The target is Death-on-curing protein.

Target sequence: MTDDVAYPSVELILDLHEQIVDEGDATEPGVRSEDAIESAVQYVSEGYFGEVPQTLHEKAVHLMRLLVADHPFVDGNKRTALRTVVVFYMLNGRTFDYGDEIRALLHRFATDEAAVDTETAVIYFRACARRN

Starting nanobody, numbered sequentially rather than by an antibody scheme: EVQLVESGGGLVQPGGSLTLSCAASGFTVRFNPMAWYRQAPGKKRELVAGIAQFDITKYMDSVKGRFTISRDNAKNSVYLQMNSLRAEDTAVYYCARLRPVSGGGNDYSPSWGQGTLVTVSS

Co-folded model of the target and the binder:
């Protein structure tokens, strides 16, 4: 098997979003597109037509990017994306020990996704994803 | 309810051009891999072109450089621009939504439209 990576299910991501809505003061509930969630998980796990992110950290960056940029939820997309990536690393034996830079990155995925340098984001994630 | 409605087929001379359209409903084209297949009489249905999110595309070798798959997410539609048509391109063309087969790698389970006939003859 060329890929031993464990992935969050669509159902798990939906559950994480529900938790964020329940925890958030004035966070609007609602799923805008479940297909967007399915597509994000599909891309990072198996890709399309043979094109797939190769490394754990590339998969994590793209998972965050897509869950923010494709706006699968009415509200709470950034928080759901971050928690999903935390869980993704946990499933793969790592603790995602990010700093304050993550807020700026999430904001840029939400507002100017095309300007984000993926390689720089991958380097940052790798530095923050400590082995357990 | 998933529906795919192909249009734009017809009779065209060799070397000519034709644009096929596929209007989709019941799902969002943006987030689903889509494809055009074709089936000539007595032959198996074959993948002509596919398109997925991020404009990832695939073409069969015999149409590469002549055909272009595209989509319009706002109209929830997929297109196939066919240029430099040849007699061997004569077939019923089908728009398809591709559902990945779980655990099967890059295998897909197509859901078909009704098809549109393209005839290339003098």
């Amino acid at each position: 098997m060329t890929d031993d990576v464990a992935y969050p299910s669509v159902e798990l991501i939906l559950d994480l979003h529900e938790q964020i809505v329940d925890e958030g003061d004035a966070t609007e509930p609602g799923v805008r597109s479940e297909d967007a969630i399915e597509s994000a998980v599909q891309y990072v796990s198996e890709g399309y037509f043979g094109e797939v992110p190769q490394t754990l950290h590339e998969k994590a960056v793209h998972l965050m990017r897509l869950l923010v940029a494709d706006h699968p939820f009415v509200d709470g997309n950034k928080r759901t994306a971050l928690r999903t990536v935390v869980v993704f690393y946990m499933l793969n034996g790592r603790t995602f020990d990010y700093g304050d830079e993550i807020r700026a990155l999430l904001h840029r995925f939400a507002t100017d996704e095309a300007a984000v340098d993926t390689e720089t984001a991958v380097i940052y994630f790798r530095a923050c994803a400590r082995r357990n | 309810e998933v529906q795919l409605v192909e249009s734009g087929g017809g009779l065209v001379q060799p070397g000519g051009s034709l644009t096929l359209s596929c209007a989709a409903s019941g799902f969002t084209v943006r987030f689903n891999p889509m494809a055009w297949y074709r089936q000539a009489p007595g032959k198996k249905r074959e993948l002509v072109a596919g398109i997925a999110q991020f404009d990832i595309t695939k073409y069969m070798d015999s149409v590469k450089g002549r055909f272009t798959i595209s989509r319009d997410n706002a109209k929830n539609s997929v297109y196939l621009q066919m240029n430099s048509l040849r007699a061997e391109d004569t077939a019923v063309y089908y728009c398809a939504r591709l559902r990945p087969v779980s655990g099967g790698g890059n295998d897909y389970s197509p859901s078909w439209g009704q098809g549109t006939l393209v005839t290339v003859s003098s």

All structures and binding effects described here come from computation, not measurement.

Give me a call on p.Gly103His + p.Tyr108Leu in the binder: keep, cut, or indifferent?

Prediction: Cut; modelled binding is far worse than at the start. Both swaps lie in CDR3, where Gly103 has no lasting contact and Tyr108 rests against target Phe49. The variant cannot be placed on the target with confidence. Losing an aromatic partner for Phe49 is a plausible cause, though the histidine may also contribute.

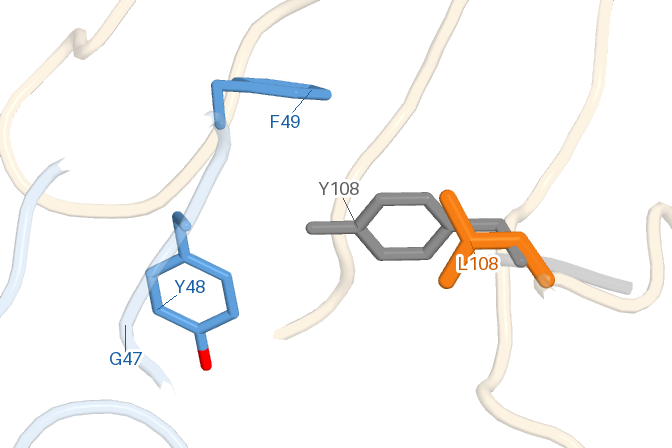
The p.Tyr108Leu swap, laid onto the earlier pose near target Gly47, Tyr48 and Phe49, with the old side chain gray, the new one orange and target residues blue. Throughout, dashed lines are the polar contacts of just the one model drawn; the text counts only contacts that most of the models share.

Does p.Phe31Met + p.Gly50Lys do anything to binding at all?

Prediction: Yes, it is expected to weaken it greatly. In the starting design, Phe31 of CDR1 lies across target Asp35, Ala36, Ser39 and Asp70, while Gly50 of CDR2 just grazes target Phe49. No reliable pose emerges after the swaps. Methionine may be a poor substitute for a flat ring, or lysine may not fit where glycine sat.

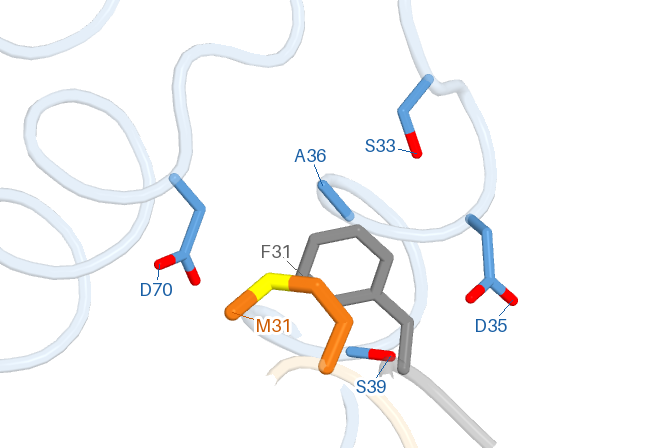
The p.Phe31Met swap beside target Ser33, Asp35, Ala36, Ser39 and Asp70.

Up, down, or flat: binding after p.Phe54Val + p.Arg99Tyr?

Prediction: About flat, as modelled, so the starting design remains the current lead. In CDR2, Phe54 presses on target Tyr43 and Leu66, whereas the smaller valine only brushes Arg65 and Leu66. In CDR3, Arg99 forms a salt bridge with target Glu38, and tyrosine finds no stable partner. A new hydrogen bond from binder Asn106 to the backbone of target Gly50 may offset these losses.

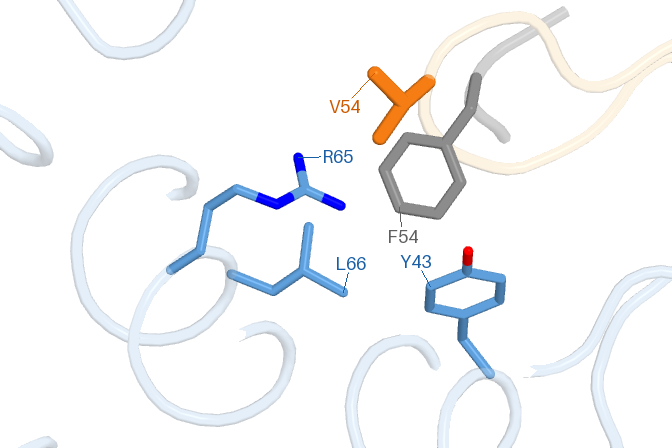
The p.Phe54Val swap with target Tyr43, Arg65 and Leu66.

What is your best estimate: does p.Ala52Leu + p.Ile56Lys strengthen, weaken or preserve binding?

Prediction: Weakens, by this estimate. In CDR2, Leu52 keeps alanine's contacts with target Tyr48 and Phe49 and adds Glu51. Lys56 forms a salt bridge with that glutamate but gives up isoleucine's packing on both rings. Despite some new packing elsewhere, binder Arg30 and Gln53 lose their polar links to target Asp70, and binder Phe31 leaves target Asp35, suggesting an unfavorable shift in how the binder sits.

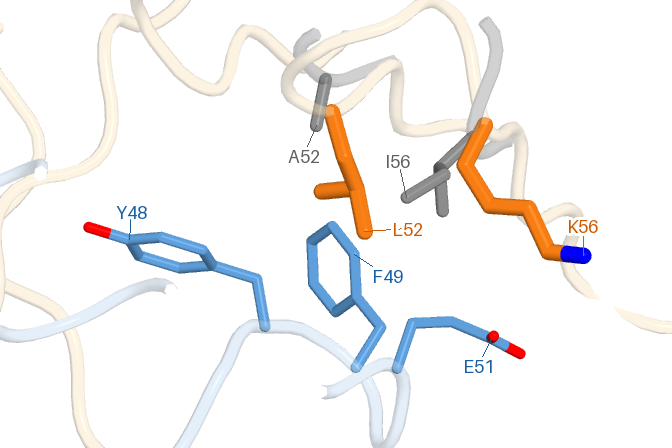
The p.Ala52Leu + p.Ile56Lys swaps near target Tyr48, Phe49 and Glu51, with the old binder laid onto the new pose.

Would you expect p.Gly50Ala + p.Gly105Asn to destabilise the complex?

Prediction: No, computed stability stays about the same, and neither swap is kept. Alanine's methyl group turns a glancing contact with target Phe49 into proper packing. In CDR3, Gly105 skims target Glu46, while asparagine holds no contact. These small changes may cancel, or each may matter little.

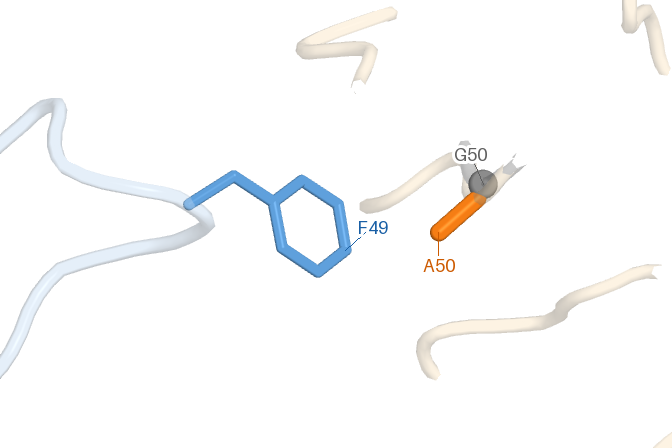
The p.Gly50Ala swap next to target Phe49.

In terms of binding, is p.Gln53Thr + p.Thr57Ser an improvement or a regression over the current lead?

Prediction: An improvement in modelled binding, and this variant becomes the current lead. CDR2 position 53 trades hydrogen bonds to target Ser39 and Asp70 for packing against Tyr48 and Leu66, and binder Phe54 now reaches target His62. Position 57 only grazes target Phe49, before and after. The contacts suggest that nonpolar packing suits position 53, although the two swaps are not tested separately.

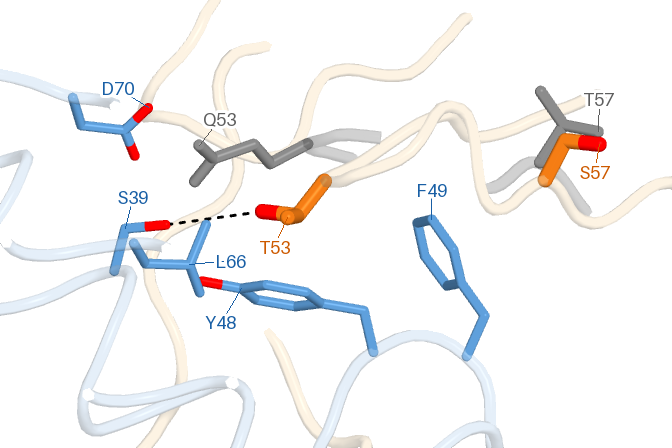
The p.Gln53Thr + p.Thr57Ser swaps among target Ser39, Tyr48, Phe49, Leu66 and Asp70.

Your call on p.Thr28Asp + p.Pro100Tyr: keep, cut, or indifferent?

Prediction: Cut; computed binding worsens. CDR1 position 28 has no lasting target contact in either form. In CDR3, Tyr100 retains proline's packing on target Gln42 and adds Tyr48. Binder Thr53 also gains target Tyr43, and binder Arg99 a salt bridge to target Asp35. These gains do not explain the decline; perhaps the loop needs proline's rigidity.

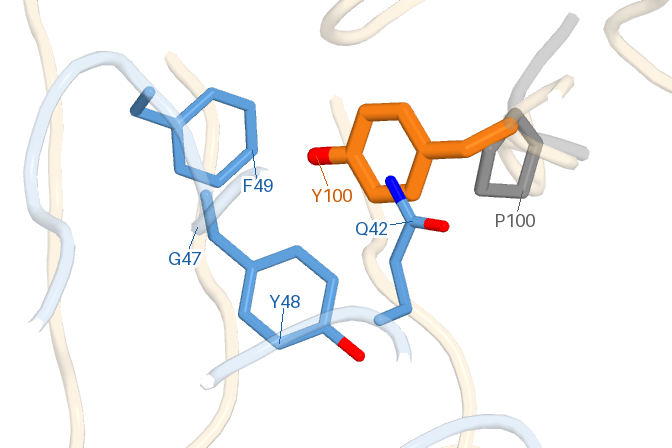
The p.Pro100Tyr swap with target Gln42, Gly47, Tyr48 and Phe49.

Does p.Met34Ile + p.Gly105Lys change binding at all?

Prediction: Yes, it weakens it in the model. CDR1 position 34 stays at the very edge of target Phe49. Gly105 lightly touches target Gln42 and Glu46, and lysine keeps only the faint Glu46 contact, without forming a salt bridge. Such small differences leave the loss unexplained.

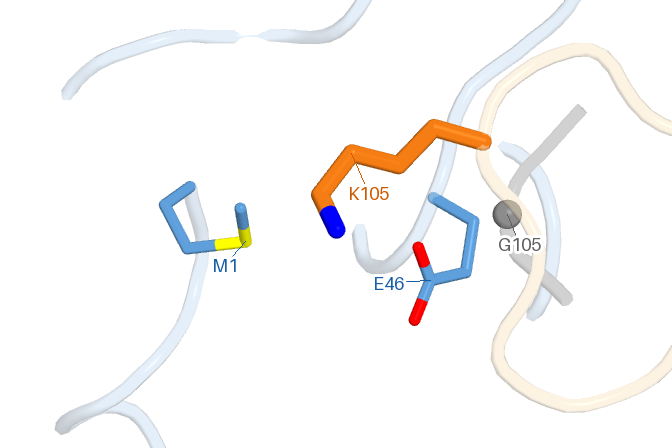
The p.Gly105Lys swap with target Met1 and Glu46.

Binding after p.Phe54Thr + p.Arg97Trp: up, down, or flat?

Prediction: Sharply down, as computed, with no dependable pose. In the current lead, Phe54 covers target Tyr43, His62, Arg65 and Leu66, while Arg97 of CDR3 just reaches target Asp35. Small, polar threonine probably cannot cover that patch. Yet valine at 54 was tolerated in another pairing, so the bulky tryptophan could be as much to blame.

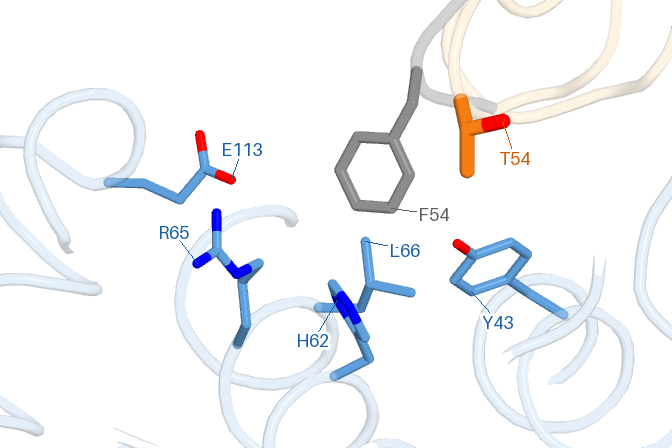
The p.Phe54Thr swap, laid onto the earlier pose near target Tyr43, His62, Arg65 and Leu66.

Could you estimate whether p.Gly50Leu strengthens, weakens or preserves binding?

Prediction: Weakens it greatly, by this estimate. Binder Gly50 sits just within reach of target Phe49, and leucine alone is enough to leave the complex without a convincing pose. With alanine tolerated and the lysine variant failing, the likely lesson is that only a very small residue fits here.

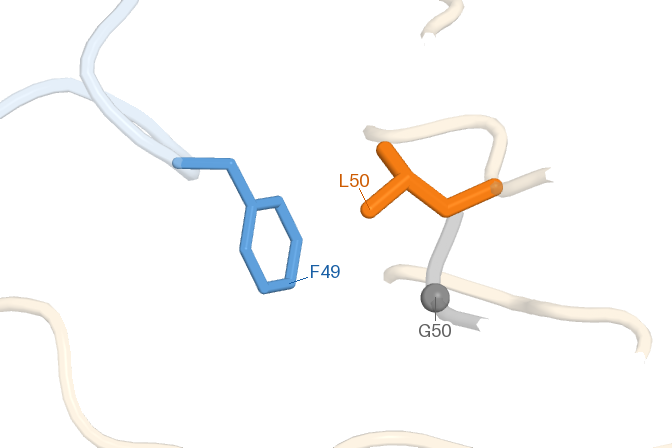
The p.Gly50Leu swap next to target Phe49.

Would you expect p.Phe31Arg + p.Ile51Arg to destabilise the complex?

Prediction: Yes, the modelled complex is severely destabilised, and its arrangement is uncertain. In the current lead, Phe31 lies against target Ser33, Asp35, Ala36 and Asp70, and Ile51 of CDR2 hardly meets target Phe49. Nearby aspartates might seem to invite arginine, but the ring's shape may matter more. A charge at binder position 51 could also disturb the nanobody's own packing.

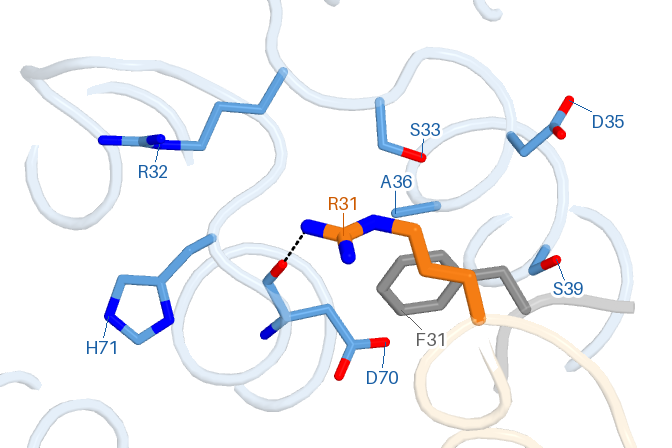
The p.Phe31Arg swap near target Ser33, Asp35, Ala36, Ser39 and Asp70.

For binding, is p.Thr53Leu + p.Arg99Lys an improvement or a regression?

Prediction: A computed improvement, and both swaps enter the current lead. Leu53 keeps threonine's contacts with target Tyr48 and Leu66 and extends to Tyr43. Lys99 drops arginine's salt bridge with target Glu38, and binder Phe54 slips off target His62. Fuller coverage of a hydrophobic patch by leucine plausibly outweighs those losses, though neither swap is tested alone.

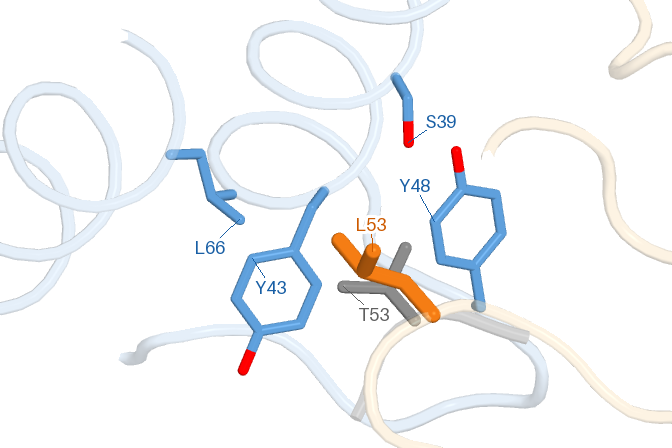
The p.Thr53Leu swap among target Ser39, Tyr43, Tyr48 and Leu66.

Keep, cut, or indifferent: what is your call on p.Pro100Leu + p.Tyr108Phe?

Prediction: Cut; expected binding falls steeply. Leu100 meets target Gln42 as proline does. Tyr108 both packs against target Phe49 and hydrogen-bonds to its backbone; phenylalanine, lacking the hydroxyl, lies against target Tyr48 instead. New salt bridges from binder Lys99 to target Asp35 and Glu38 do not rescue the variant. The lost hydrogen bond, a looser loop, or both may be responsible.

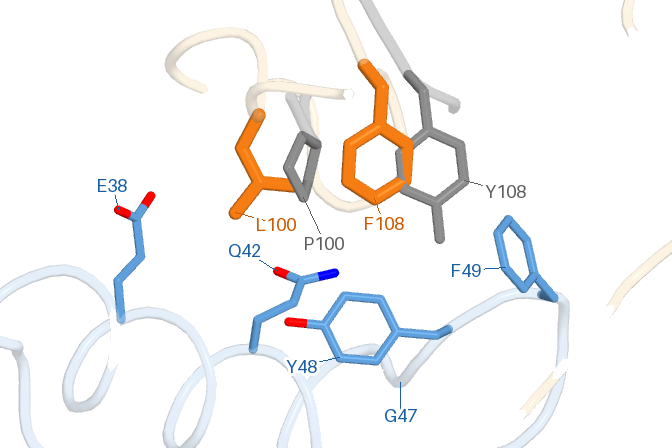
The p.Pro100Leu + p.Tyr108Phe swaps with target Glu38, Gln42, Tyr48 and Phe49.

Does p.Asn32Phe do anything to binding?

Prediction: Yes, it strengthens modelled binding and joins the current lead. This CDR1 position exchanges a hydrogen bond with target Asp35 for packing on the same residue, and neighboring binder Pro33 gains contact with target Phe49. As a lone swap it earns the credit, perhaps because the ring buries more surface, while the hydrogen bond had to compete with water.

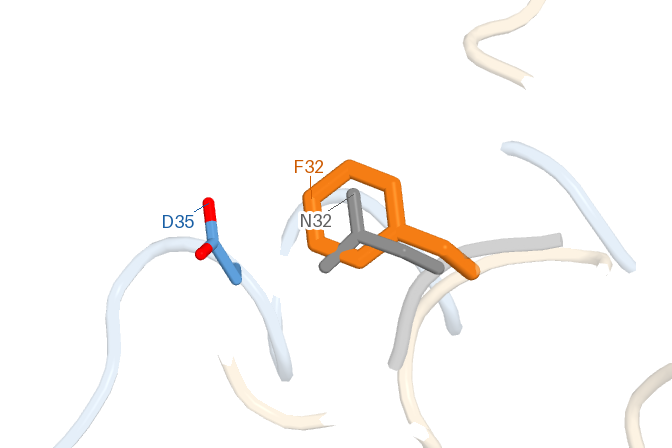
The p.Asn32Phe swap beside target Asp35.

Up, down, or flat: where does binding go after p.Ala52Arg + p.Tyr108Val?

Prediction: Far down in the model, with no trustworthy pose. Ala52 nestles against target Tyr48 and Phe49, where a long, charged arginine probably fits badly. Valine at 108 can supply neither tyrosine's ring nor its hydrogen bond to the backbone of target Phe49. Either change could account for the fall.

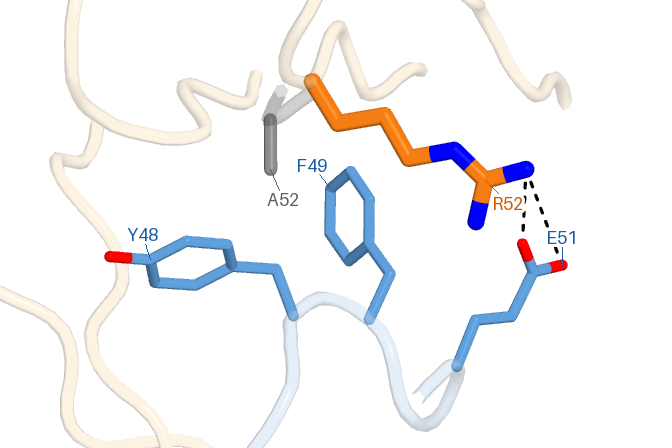
The p.Ala52Arg swap near target Tyr48, Phe49 and Glu51.

By your best estimate, does p.Asn106Asp + p.Ser109Phe strengthen, weaken or preserve binding?

Prediction: Roughly preserves it, by this estimate, so the current lead stands. In CDR3, position 106 shifts from skimming target Glu46 and Gly50 to skimming Phe49 and Gly50, while position 109 has no stable contact either way. Binder Gly103 gains a backbone hydrogen bond to target Glu46, to no evident benefit. Both swapped positions appear peripheral.

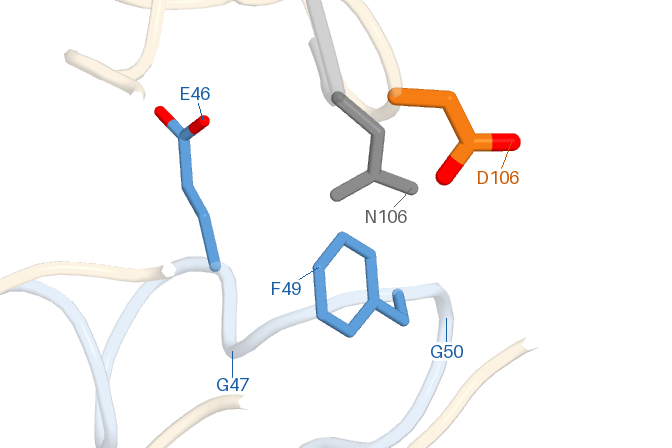
The p.Asn106Asp swap with target Glu46, Gly47, Phe49 and Gly50.

The best design overall carries p.Asn32Phe + p.Gln53Leu + p.Thr57Ser + p.Arg99Lys. It has a confidently modelled interface and is predicted to bind far better than the starting nanobody.

Final sequence: EVQLVESGGGLVQPGGSLTLSCAASGFTVRFFPMAWYRQAPGKKRELVAGIALFDISKYMDSVKGRFTISRDNAKNSVYLQMNSLRAEDTAVYYCARLKPVSGGGNDYSPSWGQGTLVTVSS

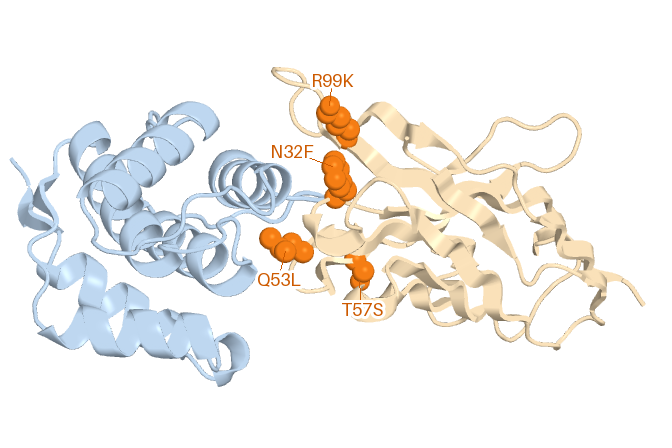
The whole final complex, with the target pale blue, the binder pale orange and side chains that differ from the start as orange spheres.

So what does this target want from a binder? The predictions favor close, largely nonpolar packing around target Tyr48 and Phe49. Binder Pro33 and Ala52 meet both rings, while Ile56, Lys58, Leu98 and Tyr108 gather around Phe49, with tyrosine's hydroxyl apparently worth keeping. They also favor leucine at binder position 53, beside a hydrophobic residue at 54, to cover target Tyr43 and Leu66. In CDR1, they favor aromatic rings at 31 and 32 against the target helix bearing Asp35, with binder Arg30 paired to target Asp70.

The predictions argue most clearly against bulk at binder position 50, where glycine or alanine fits. With less certainty, because those swaps came in pairs, they discourage enlarging binder Ala52, putting a charge at 56, or replacing Phe31, Pro100 or Tyr108. A salt bridge from binder position 99 appears dispensable, and new charge pairs are not predicted to make up for lost packing on target Phe49.